The binder, a nanobody, covers a surface made of a helix, a neighbouring strand and nearby loops on a MIP18 family-like domain-containing protein from Spirochaetia. The structures and outcomes that follow are a model's unverified predictions, not measurements.

Target sequence (possibly one domain of the protein): MSSLENSIDAKLRTILDPEVGLNIVDLGLVNRVSVKEGDIYIEMTLTSPGCPVGPLILEEVESTLKAEWPEYEVILSLVFDPPWSPERISQEGRKALQL

Starting nanobody: QVQLQESGGGLVQAGGSLRLSCAASGRTSSIDYIGWFRKAPGKEREFVAAINWSDGSTYYADSVKGRFAFSRDNAKNTVYLQMNSLKPEDTAVYYCVAFALEPISTETELFRSYWGQGTQVTVSS

Modelled complex:
Amino acid sequence: MSSLENSIDAKLRTILDPEVGLNIVDLGLVNRVSVKEGDIYIEMTLTSPGCPVGPLILEEVESTLKAEWPEYEVILSLVFDPPWSPERISQEGRKALQL
Amino acid sequence: QVQLQESGGGLVQAGGSLRLSCAASGRTSSIDYIGWFRKAPGKEREFVAAINWSDGSTYYADSVKGRFAFSRDNAKNTVYLQMNSLKPEDTAVYYCVAFALEPISTETELFRSYWGQGTQVTVSS
């Protein structure tokens, strides 16, 4: 795992889902982080396809990564196959949410 | 593909009102949300208000709830932000933003955001 991919993961952990109050990595919204030829690829999901705050979260991801790594293009995609489920919440996320 | 034009900014005294407008043109059928962000000197850009284009649901930051009201004119592809009871803390450049989720496959959408150039709102004490 590259140092850059680790740094991106750490930065993503600073971004909260405002309805849940948990960061998007521990909530299980980040499917994949990869870096290729000067681009950062983030594949994400949301807790539901109709999430009303979804676009706000996606904009925060894009702007946060672009501010930290301005020399990279940020390619952000949204997928719902497979759909999100509560099993995707990390152990730390479960403790934070008292699950 | 989506162009946004803001208007309605200006100088106003605390307690006063302004109405911002944002007219959308281009491929407006792809818009999922349209709304407002603001950026004040020395502060991070913050969300102000948004409307879900399909069902008309509105969302507000806690700092503006009860003072700001979002509305739209579907015939003109225009949204409005009525700003009442303005405070010096509301001073910022206000940006209209449109968010689109563009299908690239059956289960995958590419996120796109489109931003206006911003309009200055200055609230004097």
């Amino acid at each position: 795992m590259s140092s850059l991919e680790n740094s991106i993961d750490a930065k993503l952990r600073t971004i909260l889902d405002p309805e849940v109050g948990l960061n998007i990595v521990d909530l299980g919204l980040v499917n994949r982080v990869s870096v290729k030829e000067g681009d950062i690829y983030i594949e994400m999901t949301l807790t539901s396809p109709g999430c009303p705050v979804g676009p706000l979260i996606l904009e925060e991801v894009e702007s946060t990564l672009k501010a930290e790594w301005p020399e990279y293009e940020v390619i952000l995609s949204l997928v719902f196959d497979p759909p999100w489920s509560p099993e995707r919440i990390s152990q730390e996320g479960r403790k934070a949410l008292q699950l | 593909q989506v162009q946004l034009q803001e208007s309605g900014g200006g100088l106003v005294q605390a307690g006063g009102s302004l109405r911002l407008s944002c007219a959308a043109s281009g491929r407006t059928s792809s818009i999922d949300y349209i709304g407002w962000f603001r950026k004040a000197p020395g502060k991070e850009r913050e969300f102000v208000a948004a409307i879900n284009w399909s069902d008309g649901s509105t969302y507000y930051a806690d700092s503006v709830k009860g003072r700001f009201a979002f509305s739209r004119d579907n015939a003109k592809n225009t949204v409005y932000l009525q700003m009442n009871s303005l405070k010096p803390e509301d001073t910022a450049v206000y940006y209209c933003v449109a968010f689109a989720l563009e299908p690239i496959s059956t289960e995958t959408e590419l996120f796109r955001s489109y931003w206006g150039q911003g309009t200055q709102v200055t609230v004097s004490s």

Positions count along each chain rather than following an antibody numbering scheme. Every mutation is in the binder, and each mutant is built from and compared with the working design, the best so far.

## Mutant 1

Problem: What happens with Y to K at position 33 in CDR1, plus L to Y at 110 and F to L at 111 in CDR3?

Solution: Computed binding goes down sharply, and the mutant is dropped. Originally, binder Y33 touches target P52 and P55, and L110 only grazes the strand. Binder F111 lies against target L58, E59 and L76, with a backbone hydrogen bond to L76. The mutant has no reliable pose, and the three mutations cannot be judged separately.

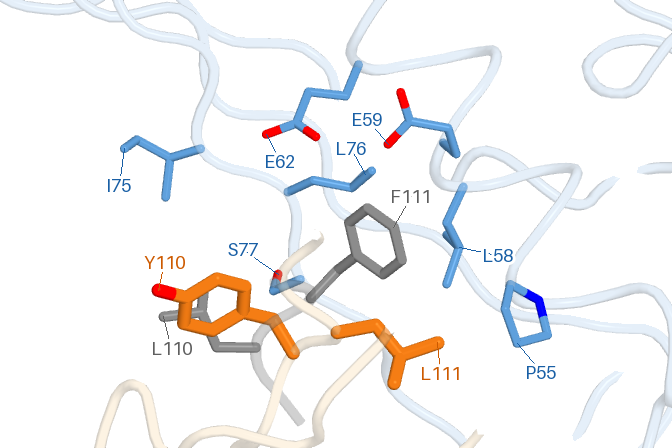
F to L at 111 and L to Y at 110, overlaid on the earlier pose near target L58, E59, I75 and L76, with old side chains gray, new ones orange and target residues blue. These views use one predicted model apiece and draw its polar contacts as dashes; the description keeps to bonds found in a majority of the models.

## Mutant 2

Problem: How does E to Y at position 109 in CDR3 fare?

Solution: The modelled interaction gets stronger, making this the working design. Y109 keeps the backbone hydrogen bond to target L78 and adds packing against target F80, probably because a ring suits that aromatic neighbour better than a carboxylate does. Binder E107 also reaches F80, while Y33 loses its hydrogen bond to the target's P52 backbone.

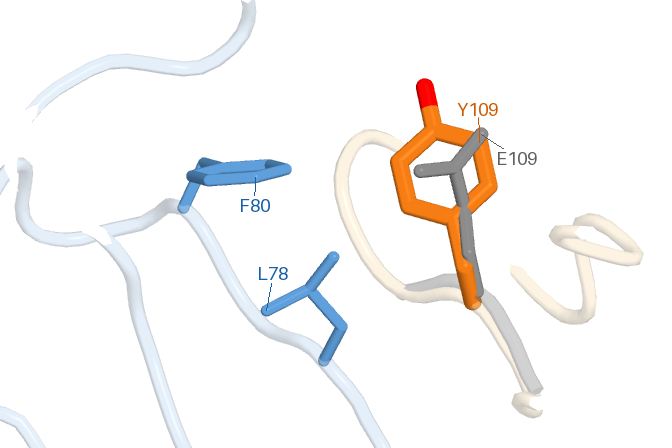
E to Y at 109, beside target L78 and F80.

## Mutant 3

Problem: What follows from E to W at position 107, T to F at 108 and Y to T at 109?

Solution: The predicted effect is strongly negative, so none is kept. This CDR3 stretch ordinarily runs along target L78 to D81, making backbone hydrogen bonds to L78 and F80. No dependable pose emerges for the mutant. Added bulk or the lost tyrosine could be responsible.

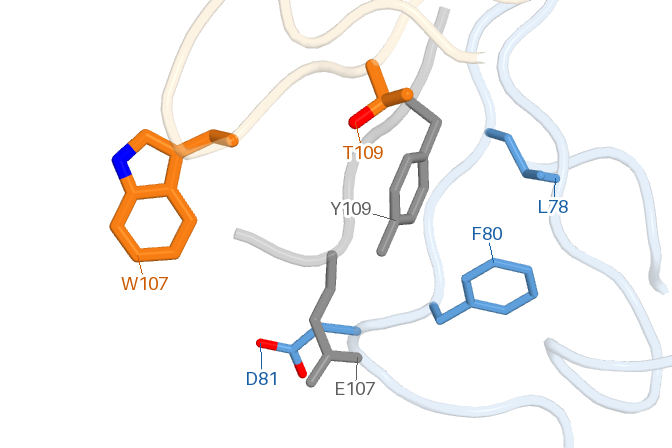
Y to T at 109 and E to W at 107, near target L78, F80 and D81.

## Mutant 4

Problem: What does S to H at position 113 in CDR3 do?

Solution: It is predicted to diminish binding greatly and is discarded. Serine hydrogen-bonds to target E59 and E62, whereas histidine bonds only to E62 and presses against it. Binder E107 also leaves target F80. A small hydroxyl may fit better here, though these changes hardly explain so large a fall.

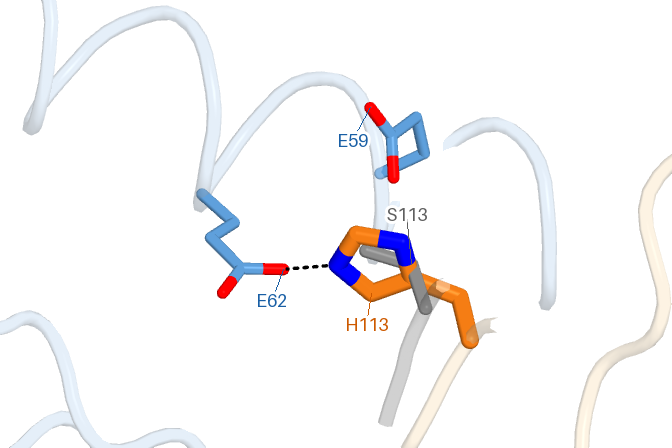
S to H at 113, with target E59 and E62.

## Mutant 5

Problem: What comes of Y to E at position 59 in CDR2?

Solution: Computed binding stays about level, and the working design stands. The tyrosine rests on target P52, while the glutamate finds no lasting partner, suggesting that this contact contributes little.

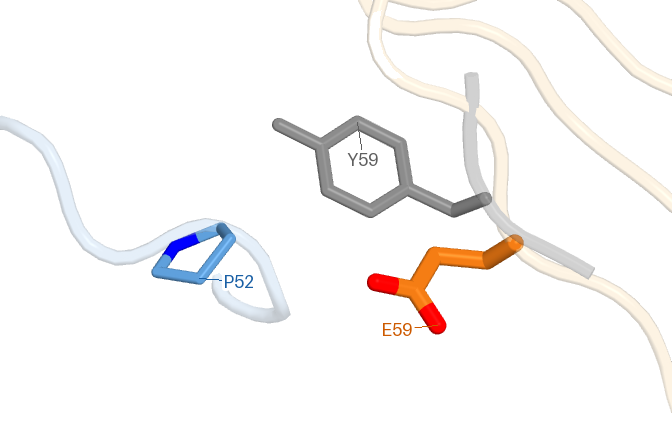
Y to E at 59, near target P52.

## Mutant 6

Problem: How do Y to N at position 33, E to Q at 107 and S to R at 113 act together?

Solution: The modelled interaction gets weaker, and the set is dropped. N33 touches target P52 as well as P55, and R113 replaces serine's hydrogen bonds with salt bridges to target E59 and E62. However, Q107 loses packing on target F80, and binder F111 loses it on E59. Complementary charges evidently do not guarantee a gain, though no single mutation can be blamed.

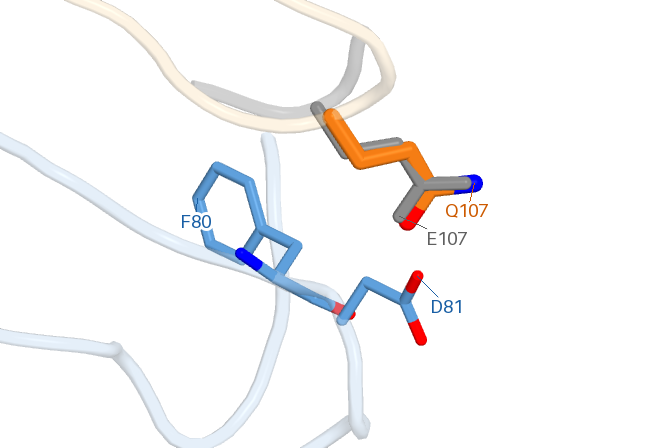
E to Q at 107, beside target F80 and D81.

## Mutant 7

Problem: What is the effect of L to V at position 101 in CDR3?

Solution: Computed binding goes down, so leucine stays. It reaches target L78, while the shorter valine makes no consistent contact. This position seems to need reach as well as hydrophobicity.

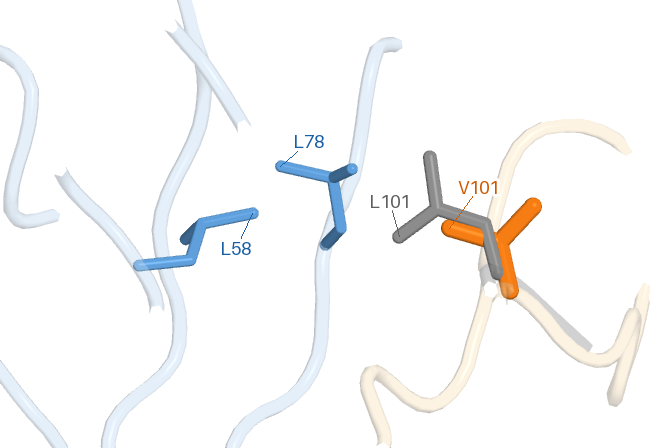
L to V at 101, near target L58 and L78.

## Mutant 8

Problem: How does F to P at position 111 turn out?

Solution: The predicted effect is negative, and F111 remains. Proline still touches target L58 and L76, but loses E59 and the backbone hydrogen bond to L76, for which it has no amide hydrogen to donate. Neighbouring contacts shift too, with binder S113 releasing target E62.

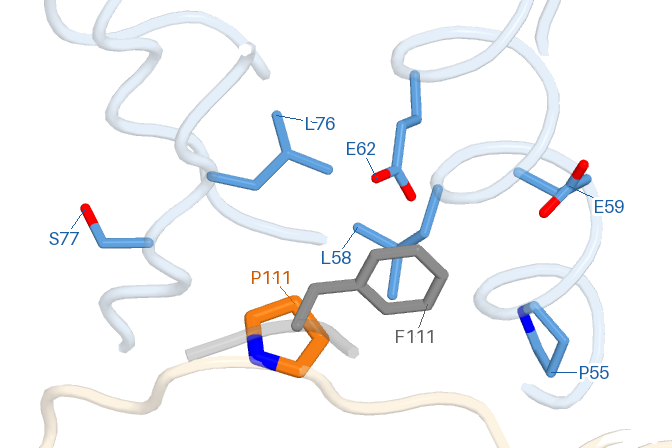
F to P at 111, among target L58, E59 and L76.

## Mutant 9

Problem: And F to I at position 111?

Solution: The modelled interaction gets much weaker, and the mutant is set aside. It has no trustworthy pose to inspect. Isoleucine is hydrophobic, but may be unable to span target L58, E59 and L76 as the flat ring does.

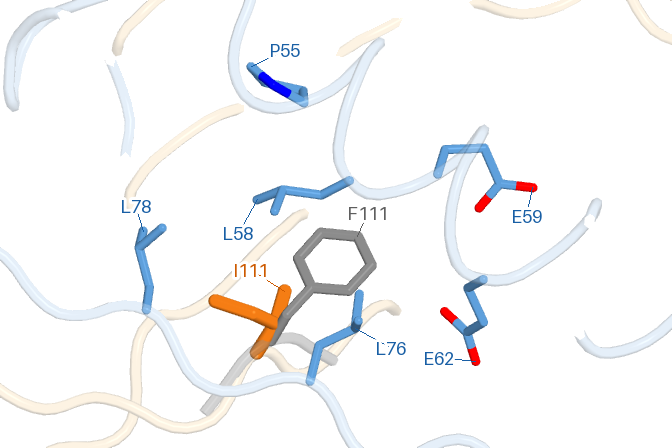
F to I at 111, near target L58, E59 and L76.

## Mutant 10

Problem: What about F to L at position 111 on its own?

Solution: Computed binding falls steeply, so phenylalanine is retained. Leucine keeps only target L58, losing E59, L76 and the backbone hydrogen bond. The ring probably holds CDR3 against both helix and strand. The contacts leave unclear why proline costs less.

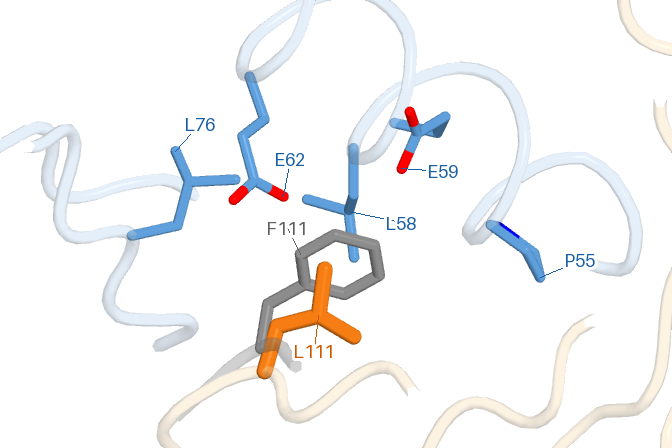
F to L at 111, with target L58, E59 and L76.

## Mutant 11

Problem: What results from Y to T at position 33?

Solution: It is predicted to boost binding greatly and enters the working design. Both residues pack against target P55, so the contacts do not explain the gain. Perhaps the compact threonine lets the surfaces settle together more easily.

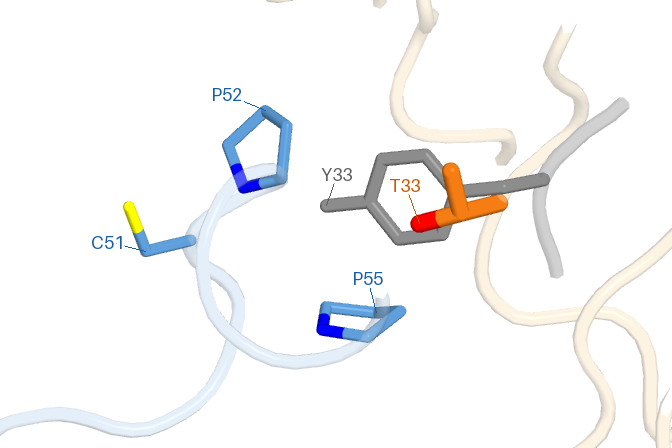
Y to T at 33, near target C51, P52 and P55.

## Mutant 12

Problem: What happens with D to H at position 32 in CDR1, L to F at 101 and E to G at 107?

Solution: Computed binding goes up, and all three are carried forward. Where D32 only brushes target P55, H32 packs against G50 and P55 and hydrogen-bonds to the P49 backbone. F101 extends beyond target L78 to L46, P55, L58 and F80, a hydrophobic cluster suited to a ring. G107 gives up packing and a backbone hydrogen bond to target F80, but removes a negative charge beside target D81. Each mutation's share is unknown.

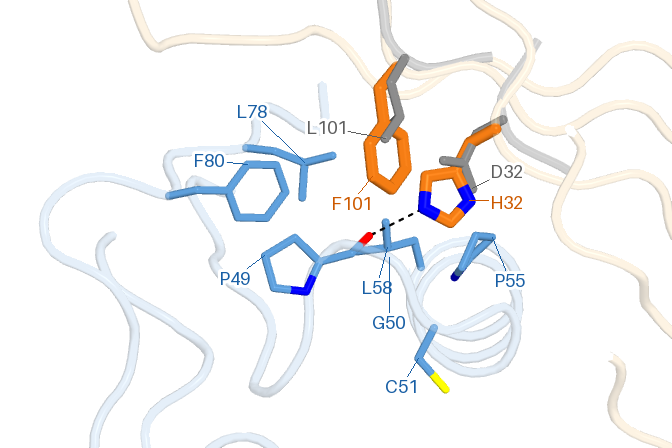
L to F at 101 and D to H at 32, with target P49, G50, P55, L58, L78 and F80.

## Mutant 13

Problem: What does S to P at position 57 in CDR2 bring?

Solution: The predicted effect is roughly neutral, and serine stays. Proline packs against target P52, which serine scarcely reaches, but this contact appears to add little.

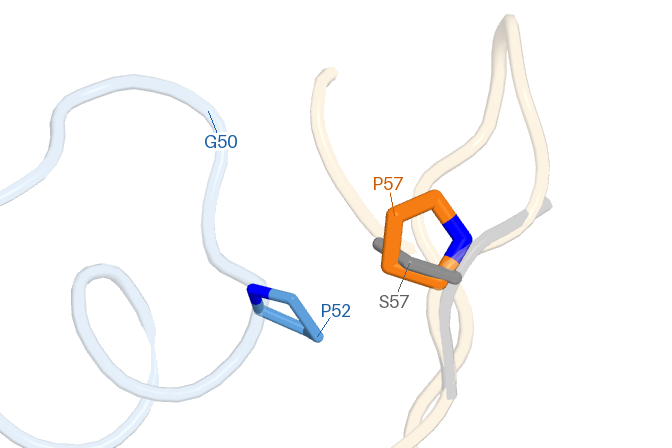
S to P at 57, near target G50 and P52.

## Mutant 14

Problem: What follows from T to Y at position 33, G to E at 107 and Y to E at 109?

Solution: These reversions are predicted to diminish binding substantially and are not kept. Y33 still touches target P55, but neighbouring binder H32 loses its hold on P49, G50 and P55, possibly through crowding. E107 brings its charge back beside target D81, and E109 loses target F80. The result agrees with the earlier single mutations at 33 and 109.

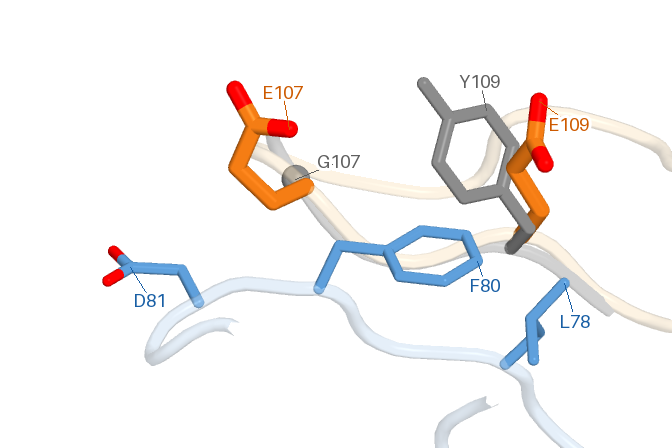
Y to E at 109 and G to E at 107, beside target L78, F80 and D81.

## Mutant 15

Problem: How do Y to K at position 59, F to W at 99 in CDR3 and Y to Q at 109 combine?

Solution: Computed binding is essentially unchanged, as is the working design. W99 keeps target P55 and E59, adding L56 and a hydrogen bond to E59. Meanwhile K59 loses target L56 and Q109 loses target F80. Gains and losses may cancel.

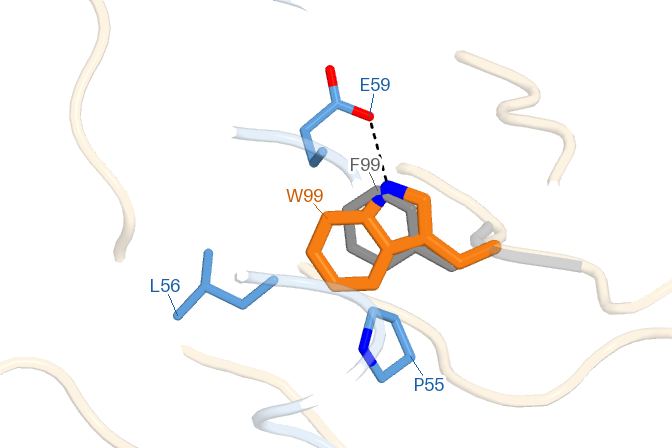
F to W at 99, with target P55, L56 and E59.

## Mutant 16

Problem: What comes of N to I at position 52 in CDR2, Y to R at 59 and L to I at 110?

Solution: The modelled interaction gets weaker, so the set is discarded. I52 touches target P52 but cannot make asparagine's side-chain hydrogen bond to the target's G50 backbone. R59 leaves target L56 and forms a salt bridge with E19, while I110 gains target S77. The lost hydrogen bond is a plausible cause, but is not tested alone.

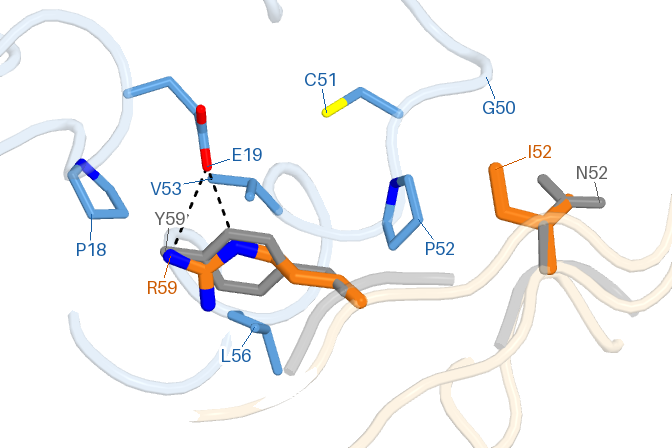
Y to R at 59 and N to I at 52, near target E19, G50, P52, V53 and L56.

## What the target wants

The best design overall is mutant 12, carrying H32, T33, F101, G107 and Y109. Its modelled interface is confident, and its predicted binding is far stronger than the starting nanobody's.

Final sequence: QVQLQESGGGLVQAGGSLRLSCAASGRTSSIHTIGWFRKAPGKEREFVAAINWSDGSTYYADSVKGRFAFSRDNAKNTVYLQMNSLKPEDTAVYYCVAFAFEPISTGTYLFRSYWGQGTQVTVSS

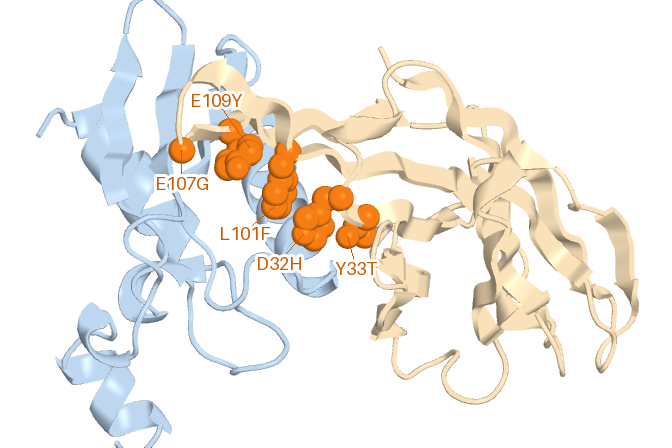
The final complex, with the target pale blue, the binder pale orange and side chains that differ from the start as orange spheres.

The predictions favor aromatic CDR3 side chains on the target's hydrophobic helix and strand. Binder F111 spans target L58 and L76, and Y109 meets target F80, with both backbones hydrogen-bonded to the strand. Binder F99 covers target P55 and E59, and position 101 needs a hydrophobic side chain long enough to reach target L78.

They also favor threonine at binder position 33, against target P55, and serine at 113, facing target E59. Binder H32, F101 and G107 are supported only as a group, and N52 is tentatively worth keeping for its bond to target G50. Binder positions 57 and 59 seem tolerant.

The modelled outcomes argue against replacing F111 with leucine, isoleucine or proline, shortening 101 to valine, placing histidine at 113, or restoring Y33 or E109. Neither mutant that adds salt bridges improves predicted binding.